# Fitting a minibinder to a D-alanyl carrier protein

The site on this D-alanyl carrier protein from Bacilli poses a problem of mixed chemistry. Leucine and valine side chains offer a greasy surface, but polar and charged groups lie among and around them. A binder has to cover the hydrocarbon without stranding those groups away from water.

Target sequence: MNIQETVLNILEDITGTDEVVNNQDIQLFEEGLLDSLATVQLLVEIEGQLGIQVPVSDFDREVWGTPKQIIQQVEALQ

Starting design, an 85-residue minibinder: SNKRKRRKKRLALLLKAALKYYKAKGGKEIELAEEIFEGLMKSIKADEGSEEALKYIKRAEKVLEKMRDKEFKKMIKKLIKMMLQ

The two are predicted to dock like this:
């Protein structure tokens, strides 16, 4: 399973909506789909499913704020 | 069961990551946060749904009332809800 598919599946599970799969430009925090707990869940799941460690200090709502941006950030870490 | 063991491991990892997140984002009430996470960790290690597990959650909730950080309080309340499901 590739990074894009895995990240989108994690986001769908965490947010409870397929809108995050169907609109990769959606502003996750502005729309109330992610918060602090969901962010931590996301990073834990990314490491657990992909083996890619994302330090919590690297997370930034300005550049991790959309599904597309999250995928790009995770791809840059491999 | 193996499902229960995986749930406990997942929750423990989430707790450890949540404390790291709080510290990394400049959380100032470190001693209270550590006391809360220690209590929640003890609840996870106890039998799920037991009186012991609920006792540790109630203790953590009392400490949480002392905290001023609203975003952290919201995060912990959601985490406790998740633990009780």
């Amino acid at each position: 399973m590739n990074i894009q598919e895995t990240v989108l599946n994690i986001l769908e599970d965490i947010t409870g909506t397929d809108e995050v799969v169907n609109n990769q430009d959606i502003q996750l925090f502005e729309e109330g789909l992610l918060d602090s707990l969901a962010t931590v869940q996301l990073l834990v799941e990314i490491e657990g499913q992909l083996g890619i460690q994302v330090p919590v200090s690297d997370f930034d709502r300005e550049v991790w704020g959309t599904p597309k941006q999250i995928i790009q950030q995770v791809e840059a870490l491999q | 069961s193996n499902k229960r063991k995986r749930r406990k491991k997942r929750l423990a990892l989430l707790l450890k990551a949540a404390l790291k997140y709080y510290k990394a984002k400049g959380g100032k009430e470190i001693e209270l946060a550590e006391e809360i996470f220690e209590g929640l960790m003890k609840s996870i290690k106890a039998d799920e749904g037991s009186e012991e597990a609920l006792k540790y959650i109630k203790r953590a909730e009392k400490v949480l009332e002392k905290m001023r950080d609203k975003e952290f309080k919201k995060m912990i309340k959601k985490l406790i809800k998740m633990m009780l499901q």

All structures and binding effects here come from computation, not from measurement.

At the start, the binder's helix 1 lays Leu14 against target Leu37, Val40 and Gln41, Tyr21 against target Ser36, Val40 and Val56, and Ala24 against target Ser57. Its Arg10 pairs with target Glu45, and its Lys25 hydrogen-bonds to the backbone of target Phe59. From helix 4, Met75 and Leu79 cover target Leu37, Glu71 engages target Ser36 and Arg61, and Lys78 pairs with target Asp35.

Each round mutates the binder and compares the result with the working design, the best so far.

## Around target Leu37, Val40 and Val44

In round 1, the interface after M82K is plausibly as stable as before. Met82, on binder helix 4, only grazes target Leu37 and Gln41, and lysine grazes just Gln41. Such a peripheral position probably leaves the charge in water. Methionine stays.

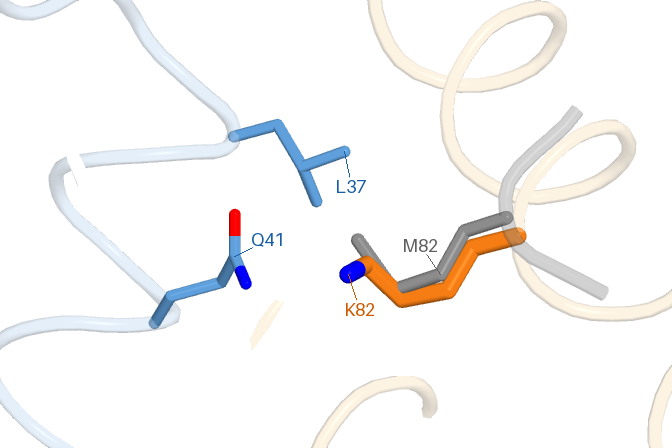
M82K beside target Leu37 and Gln41, with the old side chain in gray, the new one in orange and target residues in blue. Each close-up shows one of several predicted models, with close polar atoms joined by dashes; the text goes by what most predictions agree on, which may be fewer bonds.

In round 2, A18E+K78Q is predicted to make binding much weaker, and no reliable pose emerges. Glutamate puts a charge where helix 1's Ala18 skims target Val40, while neutral glutamine cannot keep Lys78's salt bridge to target Asp35. Either could be responsible, and both are dropped.

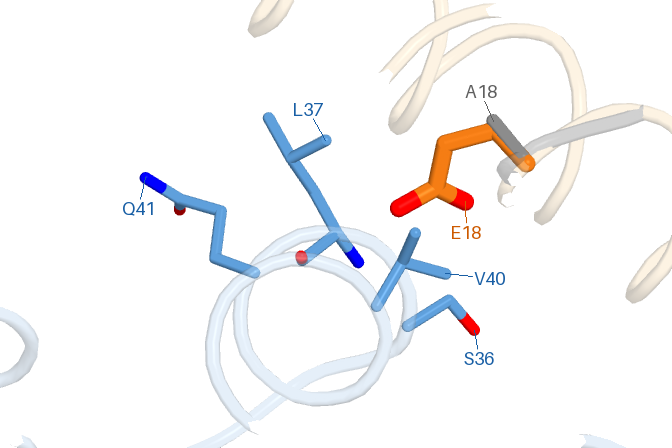
A18E overlaid on the earlier design's pose, with target Ser36, Leu37, Val40 and Gln41.

Round 3, L13K, is likely a wash. Leucine and lysine alike only brush target Val44 from helix 1, although binder Glu71 loses its hydrogen bond to target Ser36. The starting design remains the working design.

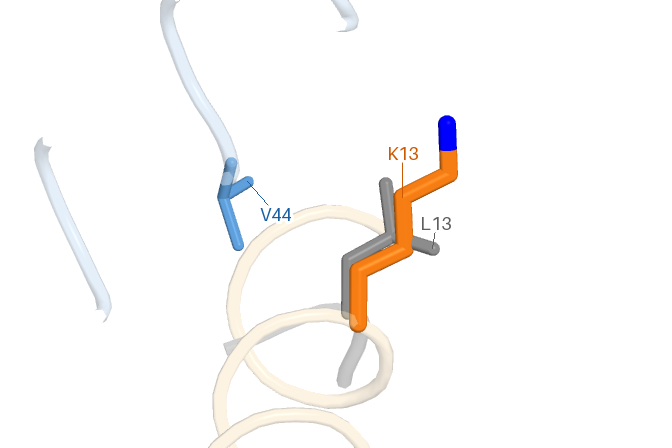
L13K beside target Val44.

## Helix 1 along the target's valines

In round 4, the interface after A17G+I30H is plausibly more stable. Binder Ala17 lightly touches target Val40, Val44 and Val56, whereas glycine reaches only Val40. Position 30, on helix 2, has no lasting target contact either way.

Elsewhere, binder Leu13 settles onto target Val44 and Tyr21 gains a hydrogen bond to target Ser36, while Lys25's backbone bond and Leu79's packing are lost. Removing a methyl group may let helix 1 reseat, but the two mutations cannot be separated. Both join the working design.

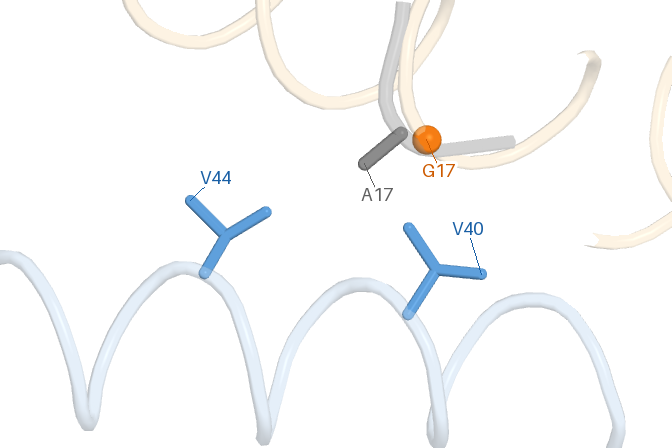
A17G beside target Val40 and Val44.

In round 5, L14I+G39N is predicted to make binding stronger. Binder position 14 shifts from target Val40 and Gln41 to Gln41 and Val44, and binder Leu79 returns to target Leu37. Isoleucine branches closer to the backbone than leucine, which may suit this surface. Position 39, on helix 2, makes no persistent target contact, though it could act through the fold. Both are kept.

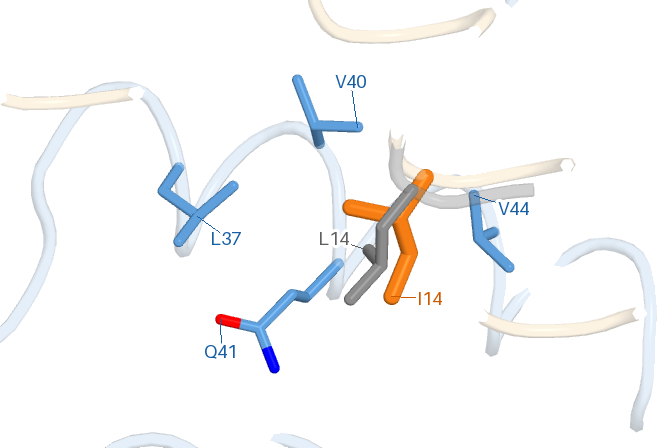
L14I among target Leu37, Val40, Gln41 and Val44.

Round 6, K20E, is likely an improvement. Both side chains only skim target Val56, and binder Tyr21 stops packing against target Val40, so contacts do not explain the gain. Glutamate might steady the lysine-rich helix 1 by pairing with the binder's own Lys16 or Lys23. Glu20 is carried forward.

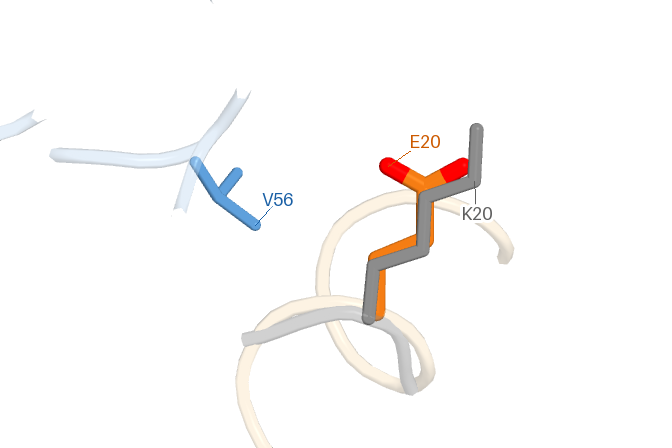
K20E beside target Val56.

## Helices 1 and 4 around target Ser36 and Leu37

In round 7, the interface after I14L+Y21I is plausibly far less stable. Binder Leu14 covers target Leu37, Val40 and Gln41, and Ile21 covers target Ser36, Val40 and Val56, but isoleucine cannot make tyrosine's hydrogen bond to Ser36. Binder Ala24 also leaves target Ser57, and Glu71 loses its salt bridge to target Arg61. Wider greasy contact apparently does not compensate, and neither mutation is kept.

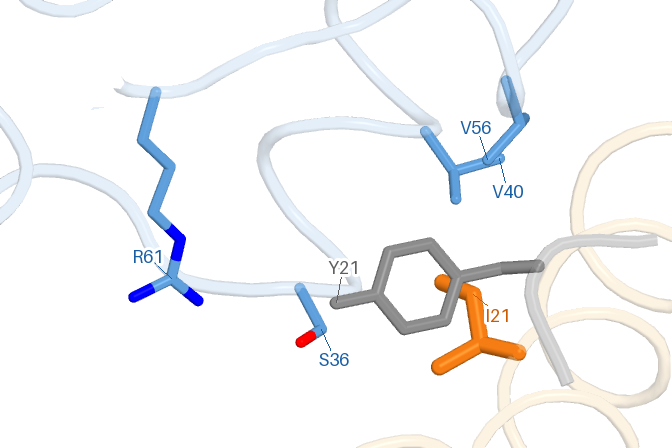
Y21I with target Ser36, Val40, Val56 and Arg61.

In round 8, M75L+L79Y is predicted to make binding weaker. Both helix 4 positions still cover target Leu37, and position 75 still meets target Ser36. However, binder Tyr21 and Glu71 lose their hydrogen bonds to that serine. A branched leucine or a bulky ring may disturb the spacing those bonds need. The pair is discarded.

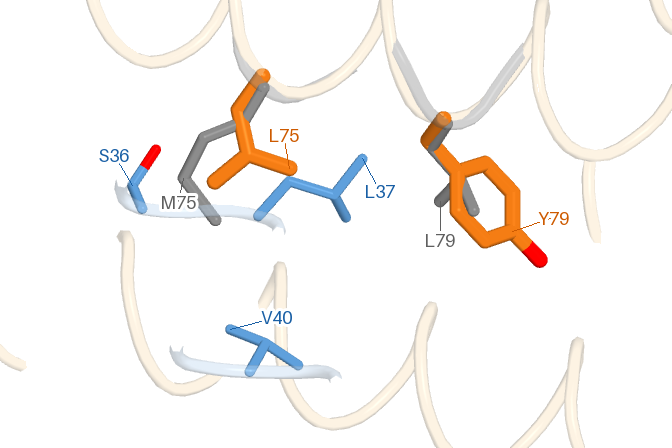
M75L+L79Y with target Ser36, Leu37 and Val40.

Round 9, E20G+A53D, is likely a setback. Glycine gives up binder Glu20's faint contact with target Val56, and position 53, on helix 3, has no regular target contact before or after. Both substitutions tend to weaken helices, so the cost may lie within the binder. Neither is retained.

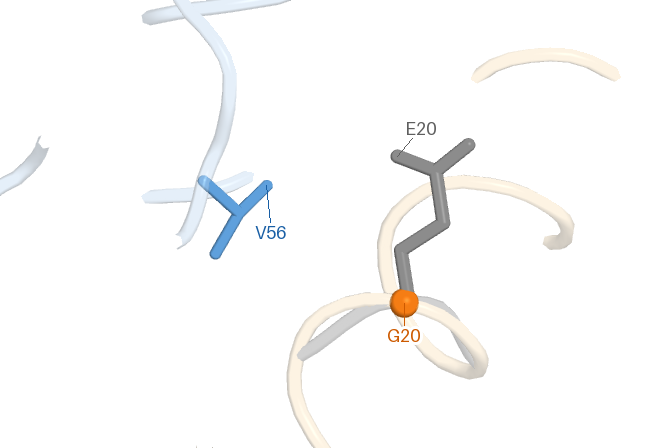
E20G beside target Val56.

In round 10, the interface after I14L+Y21F is plausibly much less stable. Binder Phe21 rests on target Ser36 and Val56 but lacks the hydroxyl for the hydrogen bond. Leu14 trades target Val44 for Val40, and binder Leu79 slips off target Leu37. A restored salt bridge from binder Arg10 to target Glu45 does not rescue the pair, which is dropped.

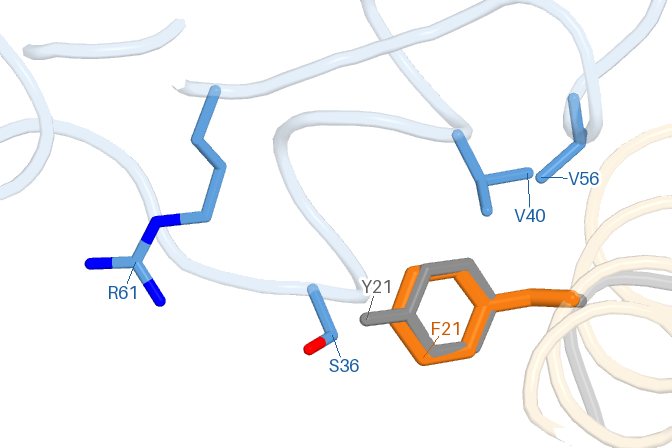
Y21F with target Ser36, Val40, Val56 and Arg61.

In round 11, L79R is predicted to make binding far weaker, leaving no dependable pose. Binder Leu79 lies against target Leu37, and arginine would probably have to shed water there with little in return. Because this mutation comes alone, it is direct evidence against arginine here. Leucine stays.

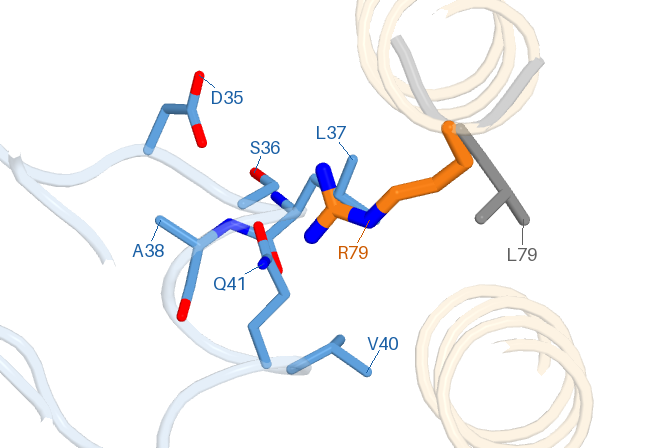
L79R overlaid on the earlier design's pose, with target Leu37 and its neighbours Asp35, Ser36, Ala38, Val40 and Gln41.

Round 12, E20T, is likely a setback. Threonine brushes target Val56 just as glutamate does, and binder Arg10 regains target Glu45, so contacts offer no explanation. Losing the negative charge fits the idea that Glu20 steadies its own helix, and glutamate is retained.

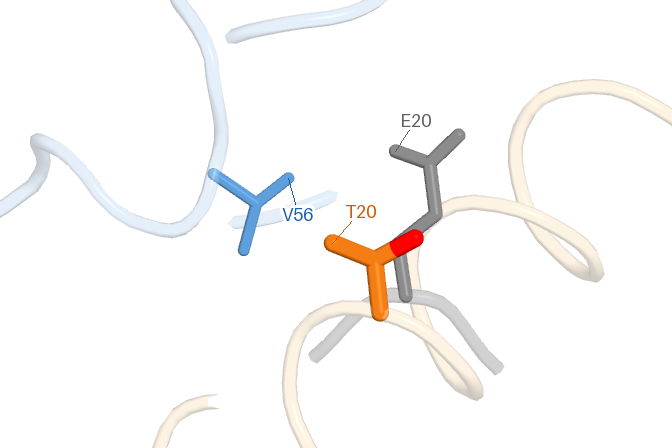
E20T beside target Val56.

In round 13, the interface after E71D+M75E is plausibly far less stable. Aspartate is one carbon shorter than binder Glu71 and loses its hold on target Ser36 and Arg61. Glu75 hydrogen-bonds to Ser36 instead, but presses a charge against target Leu37. Binder Tyr21 also loses its bond to Ser36, and Ala24 leaves target Ser57. Reach and charge could both matter, and neither mutation is kept.

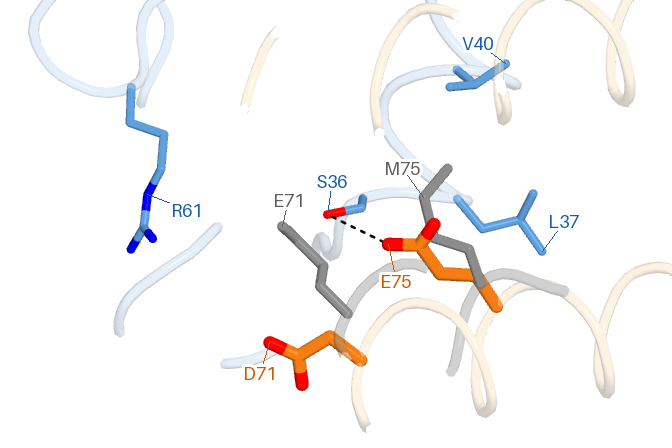
E71D+M75E with target Ser36, Leu37, Val40 and Arg61.

## The flanks at target Val56 and Gln41

In round 14, E20G+R68P is predicted to make binding much weaker. Binder Gly20 still skims target Val56, and loop position 68 has no consistent target contact with either residue. The loss exceeds that of round 9, which also carries E20G, hinting that proline constrains the loop near binder Glu71. Both are dropped.

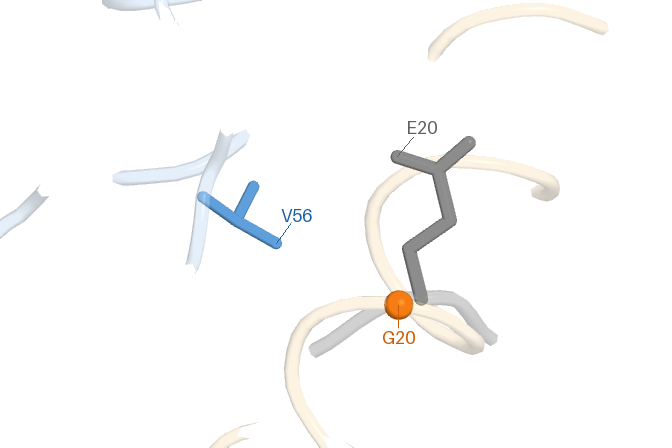
E20G next to target Val56.

Round 15, M82Q, is likely a wash. Binder Met82 by now rests against target Gln41, and glutamine replaces that packing with a hydrogen bond. An exposed bond may gain little over bonding to water. Methionine remains.

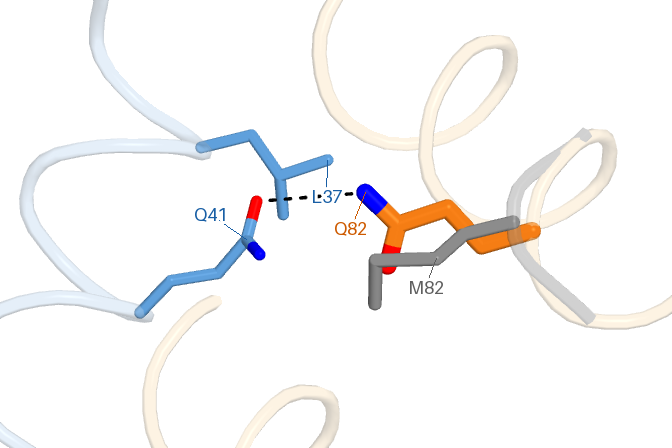
M82Q beside target Leu37 and Gln41.

In round 16, the interface after I14L is plausibly less stable. Binder position 14 again swaps target Val44 for Val40, and Leu79 loses target Leu37. This isolated reversal supports a role for isoleucine in round 5. Its cost is smaller than in rounds 7 and 10, suggesting that replacing Tyr21 adds to those losses. Ile14 stays.

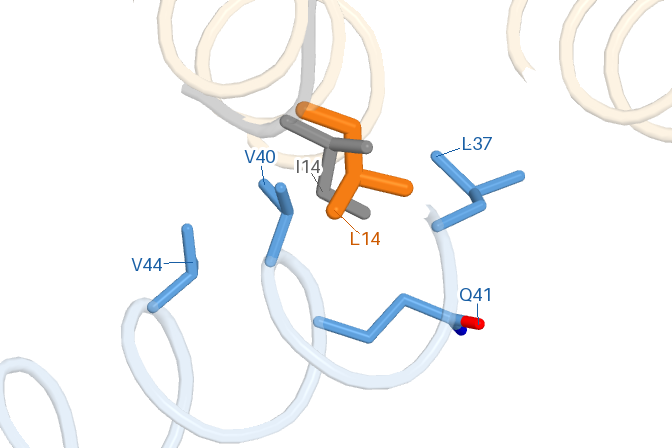
I14L among target Leu37, Val40, Gln41 and Val44.

In round 17, E20R+M75Q is predicted to make binding far weaker, with no trustworthy pose. Arginine restores a positive charge at binder position 20, and glutamine puts a polar amide where Met75 covers target Ser36 and Leu37. Either could contribute, and neither is kept.

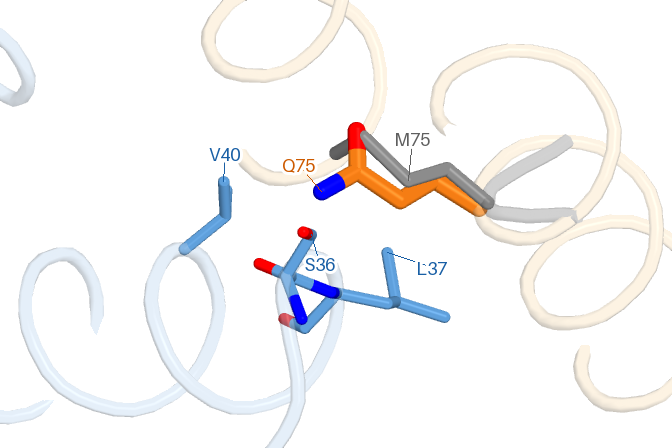
M75Q overlaid on the earlier design's pose, with target Ser36, Leu37 and Val40.

## What the target asks of a binder

The best design is the one from round 6, carrying L14I+A17G+K20E+I30H+G39N. It is predicted to bind far better than the start, with a confidently modelled interface.

Final design: SNKRKRRKKRLALILKGALEYYKAKGGKEHELAEEIFENLMKSIKADEGSEEALKYIKRAEKVLEKMRDKEFKKMIKKLIKMMLQ

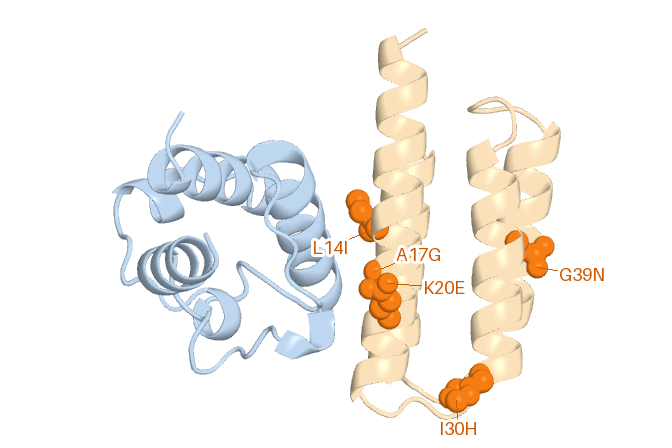
The final complex, with the target in pale blue, the binder in pale orange and side chains that differ from the start as orange spheres.

The predictions favor nonpolar cover for the target's greasy stripe: binder Met75 and Leu79 over Leu37, and binder Leu13 and Ile14 over Val44. At position 14, isoleucine is preferred to leucine. They also favor well-placed polar partners, with binder Tyr21 and Glu71 hydrogen-bonding to target Ser36, Glu71 reaching target Arg61, and Lys78 pairing with target Asp35. Support for positions 21, 71, 75 and 78 comes only from paired mutations, as does that for glycine at 17.

Glutamate is preferred at binder position 20 despite little contact, while position 82 tolerates polar substitutes. Restoring the salt bridge to target Glu45 is not enough to improve a design. The predictions argue against placing charged or polar groups over target Leu37, removing the hydroxyl of binder Tyr21, or shortening binder Glu71.